Biochemist: The target is a bacterial heme NO binding protein: MKGIVFHLLHQVVAQQYGEKTWDALLTEAGLQGAYTSLGSYEDAELFKIVGAASRQLGLPPNDIVRWFGRGAIPLLAQHYARVFTPHTDARSFVLTLNSVIHPEVRKMYPGADVPNFDFDTSSPEVLVMHYRSKRKMCSFAEGLLLGAADHFGESATIDHTQCMHRGDPQCELRIRFAPAGGA

The starting nanobody, numbered sequentially along its chain, is: EVQLVESGGGLVQPGGSLRLSCAASGRTFSIAAMAWYRQAPGKGRELVAGIPAFDLVLYADSVKGRFTISRDNAKNTLYLQMNSLRPEDTAVYYCAAVPRGEGIGDLRRPGDDFYWGQGTLVTVSS

The predicted pose of the binder on its target:
């Protein structure tokens, strides 16, 4: 796991709850928190921080991972605007993950292990995305999709019809983007 | 420094609906989380529903599927839509807010740093 992921998690947590909460999560997880963006760290360190957050906040781990993914998009758009600015809608942005966005991530962070997605674009209303990874971080991908919709002034409805956490061989996300409505 | 005012309580028949509101004022930018609690006569205060972070929600098992919590950050207002009300839902309902930067624990175990409203009575009776 590249250190930039831990910096994003730190910023999302600190923006919502402050630095004291981040420090408490590191202490409970038994971690020092000395991450560098280009460094590589064990995936288990991320899951220890998520586990600590789950225990302290009383929330399921996958809900925390989804929340993290959603909160990370504003930070990514701020620091890496060039991958966002060519797009005017979330669907257009998401469809460039394999061909544009992930190649750019690998250039910026050598050794980054980025997932490959399969898309079914046959419906203009429903985008189908398949996800498979040893990390089983489909909730993070779901969060990133929600955050992408937020960035473009939209909302997303996601039906998680297959999930590796439920024992399926891959995740299937059925996604509907719409103009942002009242909450 | 944060004030919370609940409204929308009242008498309703079983199966009925009510919508509670909680208006926050003062240093509202410092609020990290908000929740609804209730206290029935002779019982302790219990969490009903909470928004521990912006797109996170949690519900007590007894209200899941019947109650919907929402927050309007532009109006600094927390809502609780209560449907299919039962006599067991009779209680004083309290709004709570958690200050940002103080650290938070589990909403089911509220800390001394929480802000509380005065409560609004909900009575479900035929």
């Amino acid at each position: 796991m590249k250190g930039i992921v831990f910096h994003l998690l730190h910023q999302v947590v600190a923006q919502q709850y402050g630095e004291k909460t981040w420090d408490a999560l590191l202490t409970e997880a038994g971690l020092q928190g000395a991450y560098t963006s280009l460094g590589s760290y064990e995936d288990a360190e991320l899951f220890k921080i998520v586990g600590a957050a789950s225990r302290q906040l009383g929330l399921p781990p996958n809900d925390i991972v989804r929340w993290f993914g959603r909160g990370a998009i504003p930070l990514l758009a701020q620091h890496y605007a060039r991958v966002f600015t060519p797009h005017t809608d979330a669907r257009s942005f998401v469809l460039t993950l394999n061909s544009v966005i992930h190649p750019e991530v690998r250039k910026m962070y050598p050794g980054a292990d980025v997932p490959n997605f399969d898309f079914d674009t046959s419906s203009p209303e429903v985008l189908v995305m398949h996800y498979r990874s040893k990390r089983k971080m489909c909730s993070f991908a779901e969060g990133l999709l929600l955050g992408a919709a937020d960035h473009f002034g939209e909302s997303a409805t996601i039906d998680h019809t297959q999930c590796m956490h439920r024992g399926d061989p891959q995740c299937e996300l059925r996604i509907r983007f719409a103009p942002a409505g009242g909450a | 420094e944060v004030q919370l005012v609940e409204s929308g309580g009242g008498l309703v028949q079983p199966g009925g609906s009510l919508r509670l509101s909680c208006a926050a004022s003062g240093r509202t930018f410092s609020i990290a989380a908000m929740a609804w609690y209730r206290q029935a006569p002779g019982k302790g205060r219990e969490l009903v529903a909470g928004i521990p972070a912006f797109d996170l929600v949690l519900y007590a098992d007894s209200v899941k599927g019947r109650f919907t919590i929402s927050r309007d950050n532009a109006k600094n207002t927390l809502y609780l839509q209560m449907n299919s009300l039962r006599p067991e839902d009779t209680a004083v309902y309290y709004c709570a807010a958690v200050p940002r930067g103080e650290g938070i624990g589990d909403l089911r175990r509220p800390g001394d740093d929480f802000y509380w409203g005065q409560g609004t009575l909900v009575t479900v009776s035929s």

Structural biologist: Every structure and binding effect we discuss is computed, not measured.

Biochemist: What does A32T do in the binder's CDR1?

Structural biologist: Predicted binding is reduced. A32 rests against target Y17 and hydrogen-bonds through its backbone to target Q16, whereas the threonine variant has no reliable pose. A branched side chain may crowd this spot.

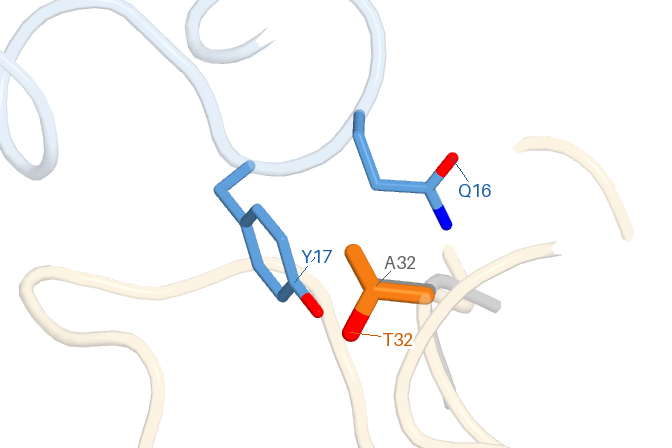
A32T beside target Q16 and Y17, with the old side chain gray, the new one orange and target residues blue. Each close-up shows one of several predicted models, with close polar atoms joined by dashes; only those that persist from model to model count as bonds in the text.

Biochemist: And I104T, in CDR3?

Structural biologist: It is predicted to bind far worse. Isoleucine lies against target Y17 and L57, and with threonine the binder cannot be confidently placed. A smaller, polar group probably covers that hydrophobic surface poorly.

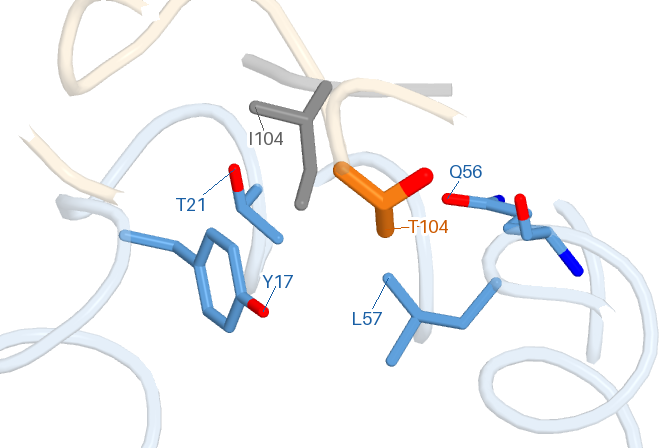
I104T with target Y17, T21, Q56 and L57.

Biochemist: How about I104F at the same position?

Structural biologist: Predicted binding is improved, so this becomes the template, the design that further substitutions build on. Phenylalanine keeps target Y17 and L57 and also reaches target T21, L25, A53 and Q56, apparently filling the space between helices more fully. Binder F54 gains a backbone hydrogen bond to target Q16, while binder P52 loses contact with target L59, and binder D106 loses its backbone bond to target Q56.

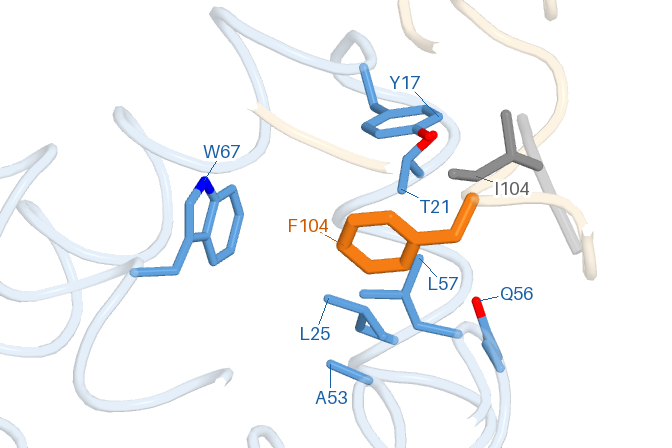
I104F among target Y17, T21, L25, A53, Q56, L57 and W67.

Biochemist: What happens with A32G?

Structural biologist: It is expected to reduce affinity. Glycine only grazes target Q16 and Y17, without alanine's hydrogen bond or packing. The methyl group may both supply contact and steady the loop.

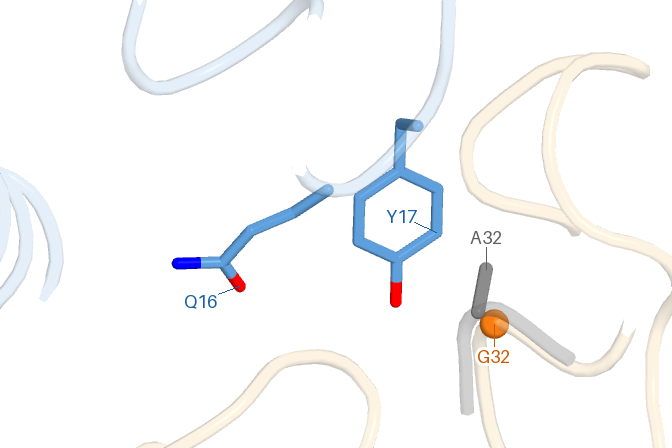
A32G near target Q16 and Y17.

Biochemist: What about D106L in CDR3?

Structural biologist: Predicted binding is reduced. In this template the aspartate just brushes target Q56, and leucine finds no lasting partner. The contacts don't explain the loss.

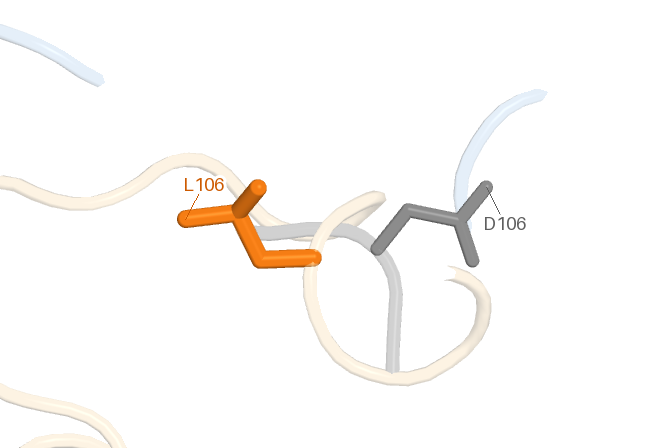
D106L, with the old binder laid onto the new pose and no target residue close enough to draw.

Biochemist: And R108Q, further along that loop?

Structural biologist: Expected affinity drops sharply. Arginine only skims target R55 and G58, yet the glutamine variant has no dependable pose. Length or charge may matter, but such light contacts leave the cause unclear.

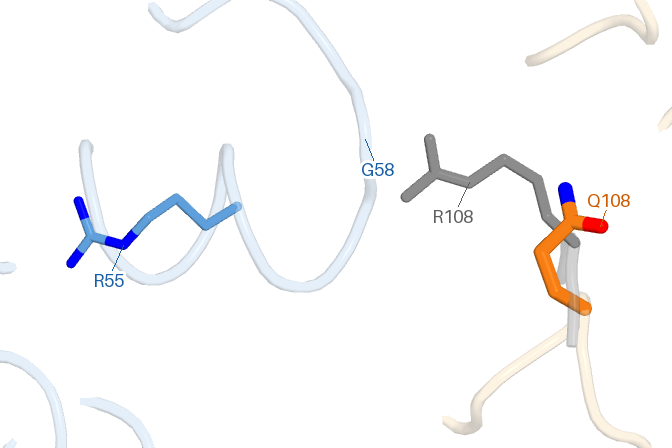
R108Q beside target R55 and G58.

Biochemist: How does A32W fare?

Structural biologist: It is predicted to bind much worse. Alanine's fit against target Q16 and Y17 gives way to an uncertain placement. Together with threonine and glycine, this suggests room for a methyl group and little more.

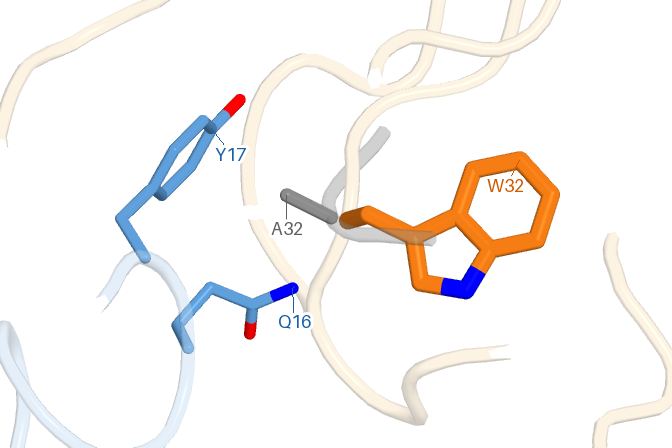
A32W laid onto the earlier design's pose, with target Q16 and Y17.

Biochemist: What does the round with F104Y show?

Structural biologist: Predicted binding is greatly reduced, so F104 stays. Phenylalanine nestles among target residues including Y17, L25, A53 and L57, but tyrosine yields no convincing pose. Burying its hydroxyl there is probably costly, consistent with the result for polar threonine.

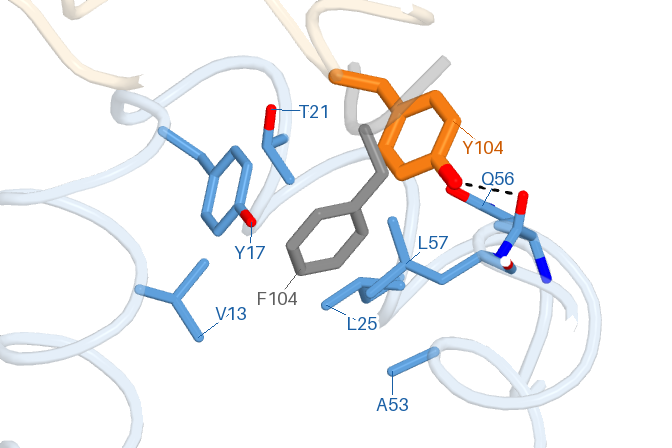
F104Y among target V13, Y17, T21, L25, A53, Q56 and L57.

Biochemist: And R100S, also in CDR3?

Structural biologist: It is expected to reduce affinity severely. Arginine hydrogen-bonds to the backbone of target A14 and Q15 and leans on target Y17. Serine is presumably too short to do the same, and no clear binding arrangement emerges.

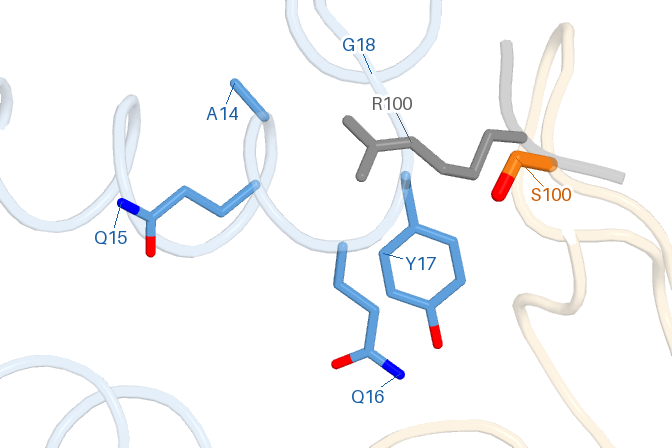
R100S with target A14 through G18.

Biochemist: What about R100H?

Structural biologist: This too is predicted to bind far worse. Histidine makes only glancing contact with target Q16, Y17 and G18, and binder A32 loses its hydrogen bond to target Q16. Both replacements suggest that arginine's reach and hydrogen-bond donors suit the backbone carbonyls near this helix end.

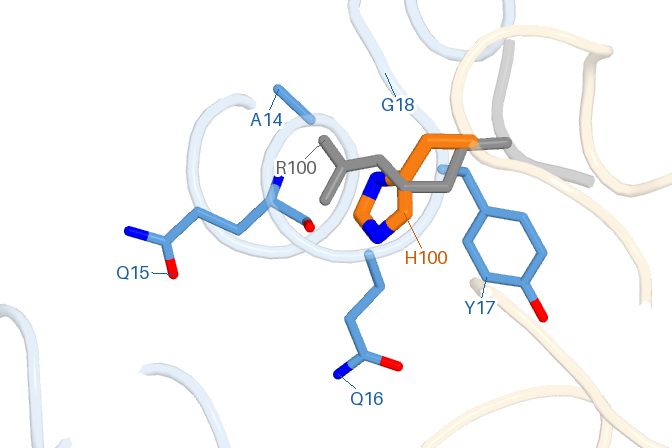
R100H with target A14 through G18.

Biochemist: What does P52L do in CDR2?

Structural biologist: Predicted binding is reduced, and the template keeps proline. P52 has a backbone hydrogen bond to target Y17 and sits against target L57, while leucine hardly meets either. Binder A53 trades packing for a backbone bond with target W67, and binder A32 loses its hold on target Q16 and Y17. The larger side chain may shift how the binder sits.

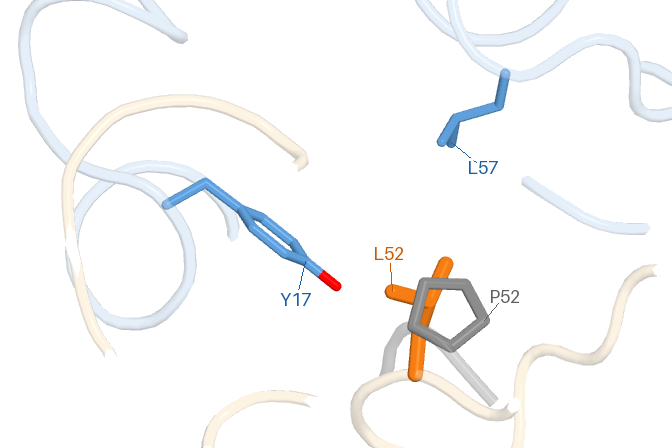
P52L near target Y17 and L57, with the old binder laid onto the new pose.

Biochemist: And G101Q in CDR3?

Structural biologist: It is predicted to bind worse. Glycine's backbone-to-backbone hydrogen bond with target Y17 is replaced by a backbone bond to target T21. Binder R100 gains a bond to target Q16 and binder E102 meets target K20, but these evidently don't compensate. The turn may favor glycine's flexibility.

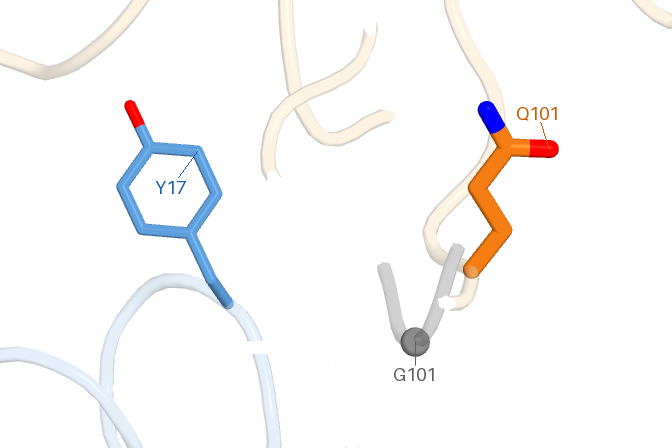
G101Q beside target Y17.

Biochemist: How about L58F, in CDR2?

Structural biologist: Expected affinity is reduced. Leucine contacts target L59, whereas phenylalanine makes no consistent contact. The rigid ring probably fits this target loop less well, despite being hydrophobic too.

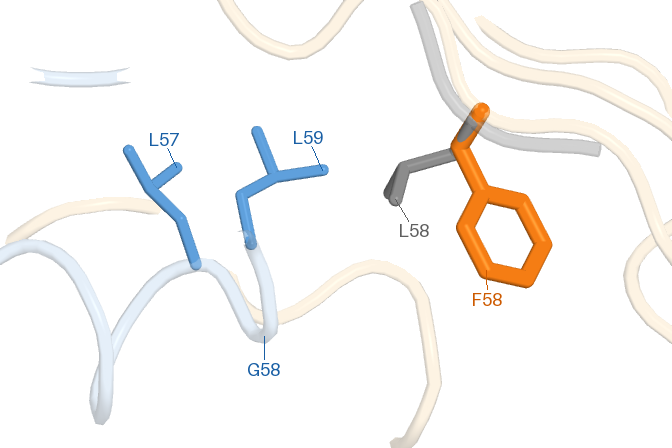
L58F with target L57, G58 and L59.

Biochemist: What comes of V98L in CDR3?

Structural biologist: It is expected to enhance affinity, and L98 joins F104 in the template. Valine has no stable target contact and leucine only just reaches target Y17, so the benefit may come through loop rearrangement. Binder G101 switches its backbone bond from target Y17 to T21, binder E102 contacts target K20, and binder F104 gains a backbone bond to target Q56. Meanwhile, the bonds from binder A32 to target Q16 and binder R100 to target A14 disappear.

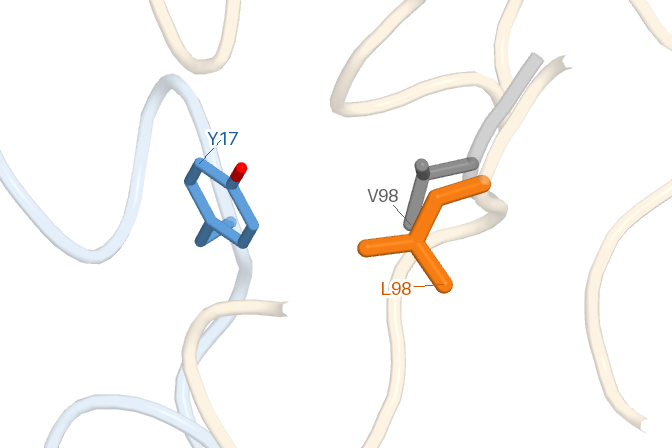
V98L beside target Y17.

Biochemist: And D55S, in CDR2?

Structural biologist: Predicted binding is strongly reduced. Aspartate lies against target R70 and forms a salt bridge with it. Neutral serine cannot pair charges that way, which may be why the variant has no trustworthy pose.

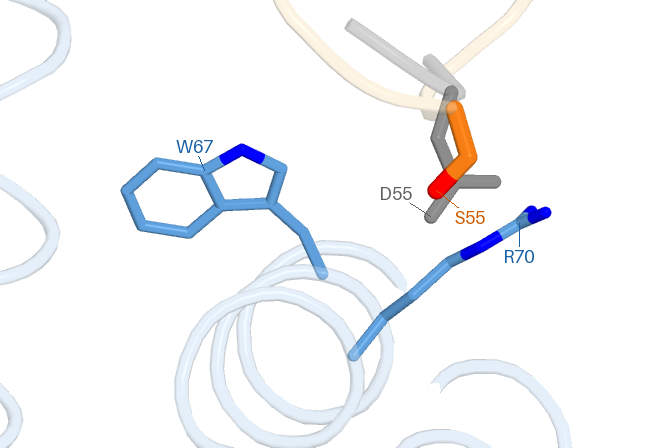
D55S near target W67 and R70.

Biochemist: What about D55F?

Structural biologist: It is also predicted to bind far worse, with its placement unresolved. An aromatic ring can stack on arginine, but that apparently cannot replace the salt bridge to target R70. With small and large neutral residues both disfavored, charge is the likely requirement.

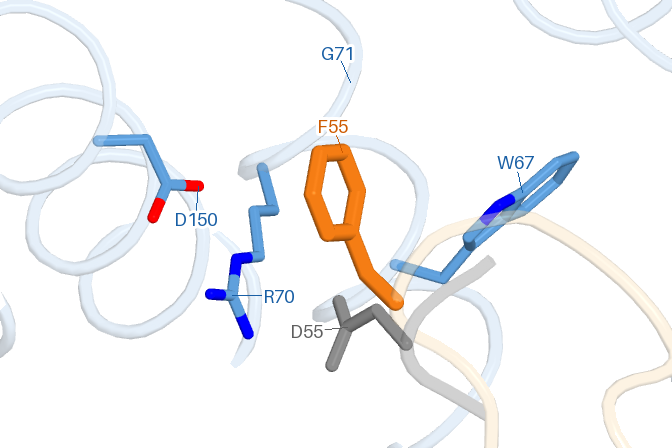
D55F with target W67, R70, G71 and D150.

Biochemist: What does P52L do on the current template?

Structural biologist: Predicted binding is greatly improved, and the substitution is kept. Proline offers only a backbone bond to target Y17 here, while leucine presses against both target Y17 and L57. Binder A32 and A53 gain backbone bonds to target Y17, and A32 settles against target Q16. In exchange, binder A53 and D55 lose packing against target W67 and R70, respectively, and binder F54 loses its bond to target Q16.

Only V98L separates this template from the one where P52L reduces predicted binding, so the effect depends on position 98. The two leucines may fit together around target Y17.

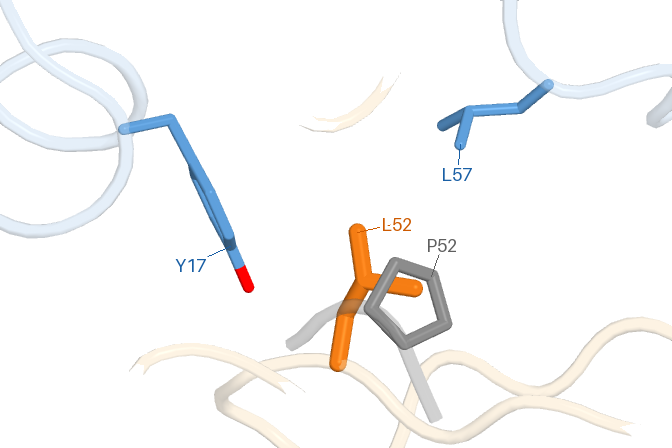
P52L on the L98 template near target Y17 and L57, with the old binder laid onto the new pose.

Biochemist: Which design comes out best overall?

Structural biologist: P52L+V98L+I104F, which has a confidently modelled interface and is predicted to bind far better than the start. Its sequence is: EVQLVESGGGLVQPGGSLRLSCAASGRTFSIAAMAWYRQAPGKGRELVAGILAFDLVLYADSVKGRFTISRDNAKNTLYLQMNSLRPEDTAVYYCAALPRGEGFGDLRRPGDDFYWGQGTLVTVSS

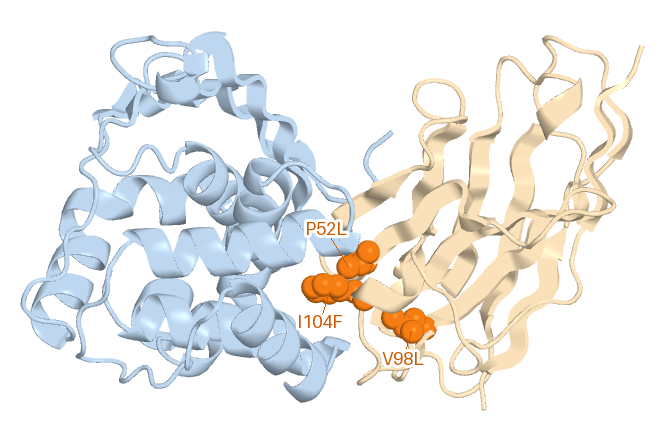
The whole final complex, with the target pale blue, the binder pale orange and the side chains of P52L+V98L+I104F as orange spheres.

Biochemist: So what does this target want from a binder?

Structural biologist: The predictions favor hydrophobic side chains around target Y17 and L57: phenylalanine at binder position 104, and leucine at 52 provided 98 is also leucine. They favor alanine at 32 and glycine at 101 for close backbone hydrogen bonds, aspartate at 55 opposite target R70, and leucine at 58 against target L59. Binder F54 and L56 cover the surface around target W67, though neither is varied. Binder R100, D106 and R108 are also worth keeping, even though contacts say little about why the latter two matter.

The predictions argue against hydroxyl groups at 104, enlarging or removing the side chain at 32, shortening either arginine, neutralizing 55 and placing phenylalanine at 58.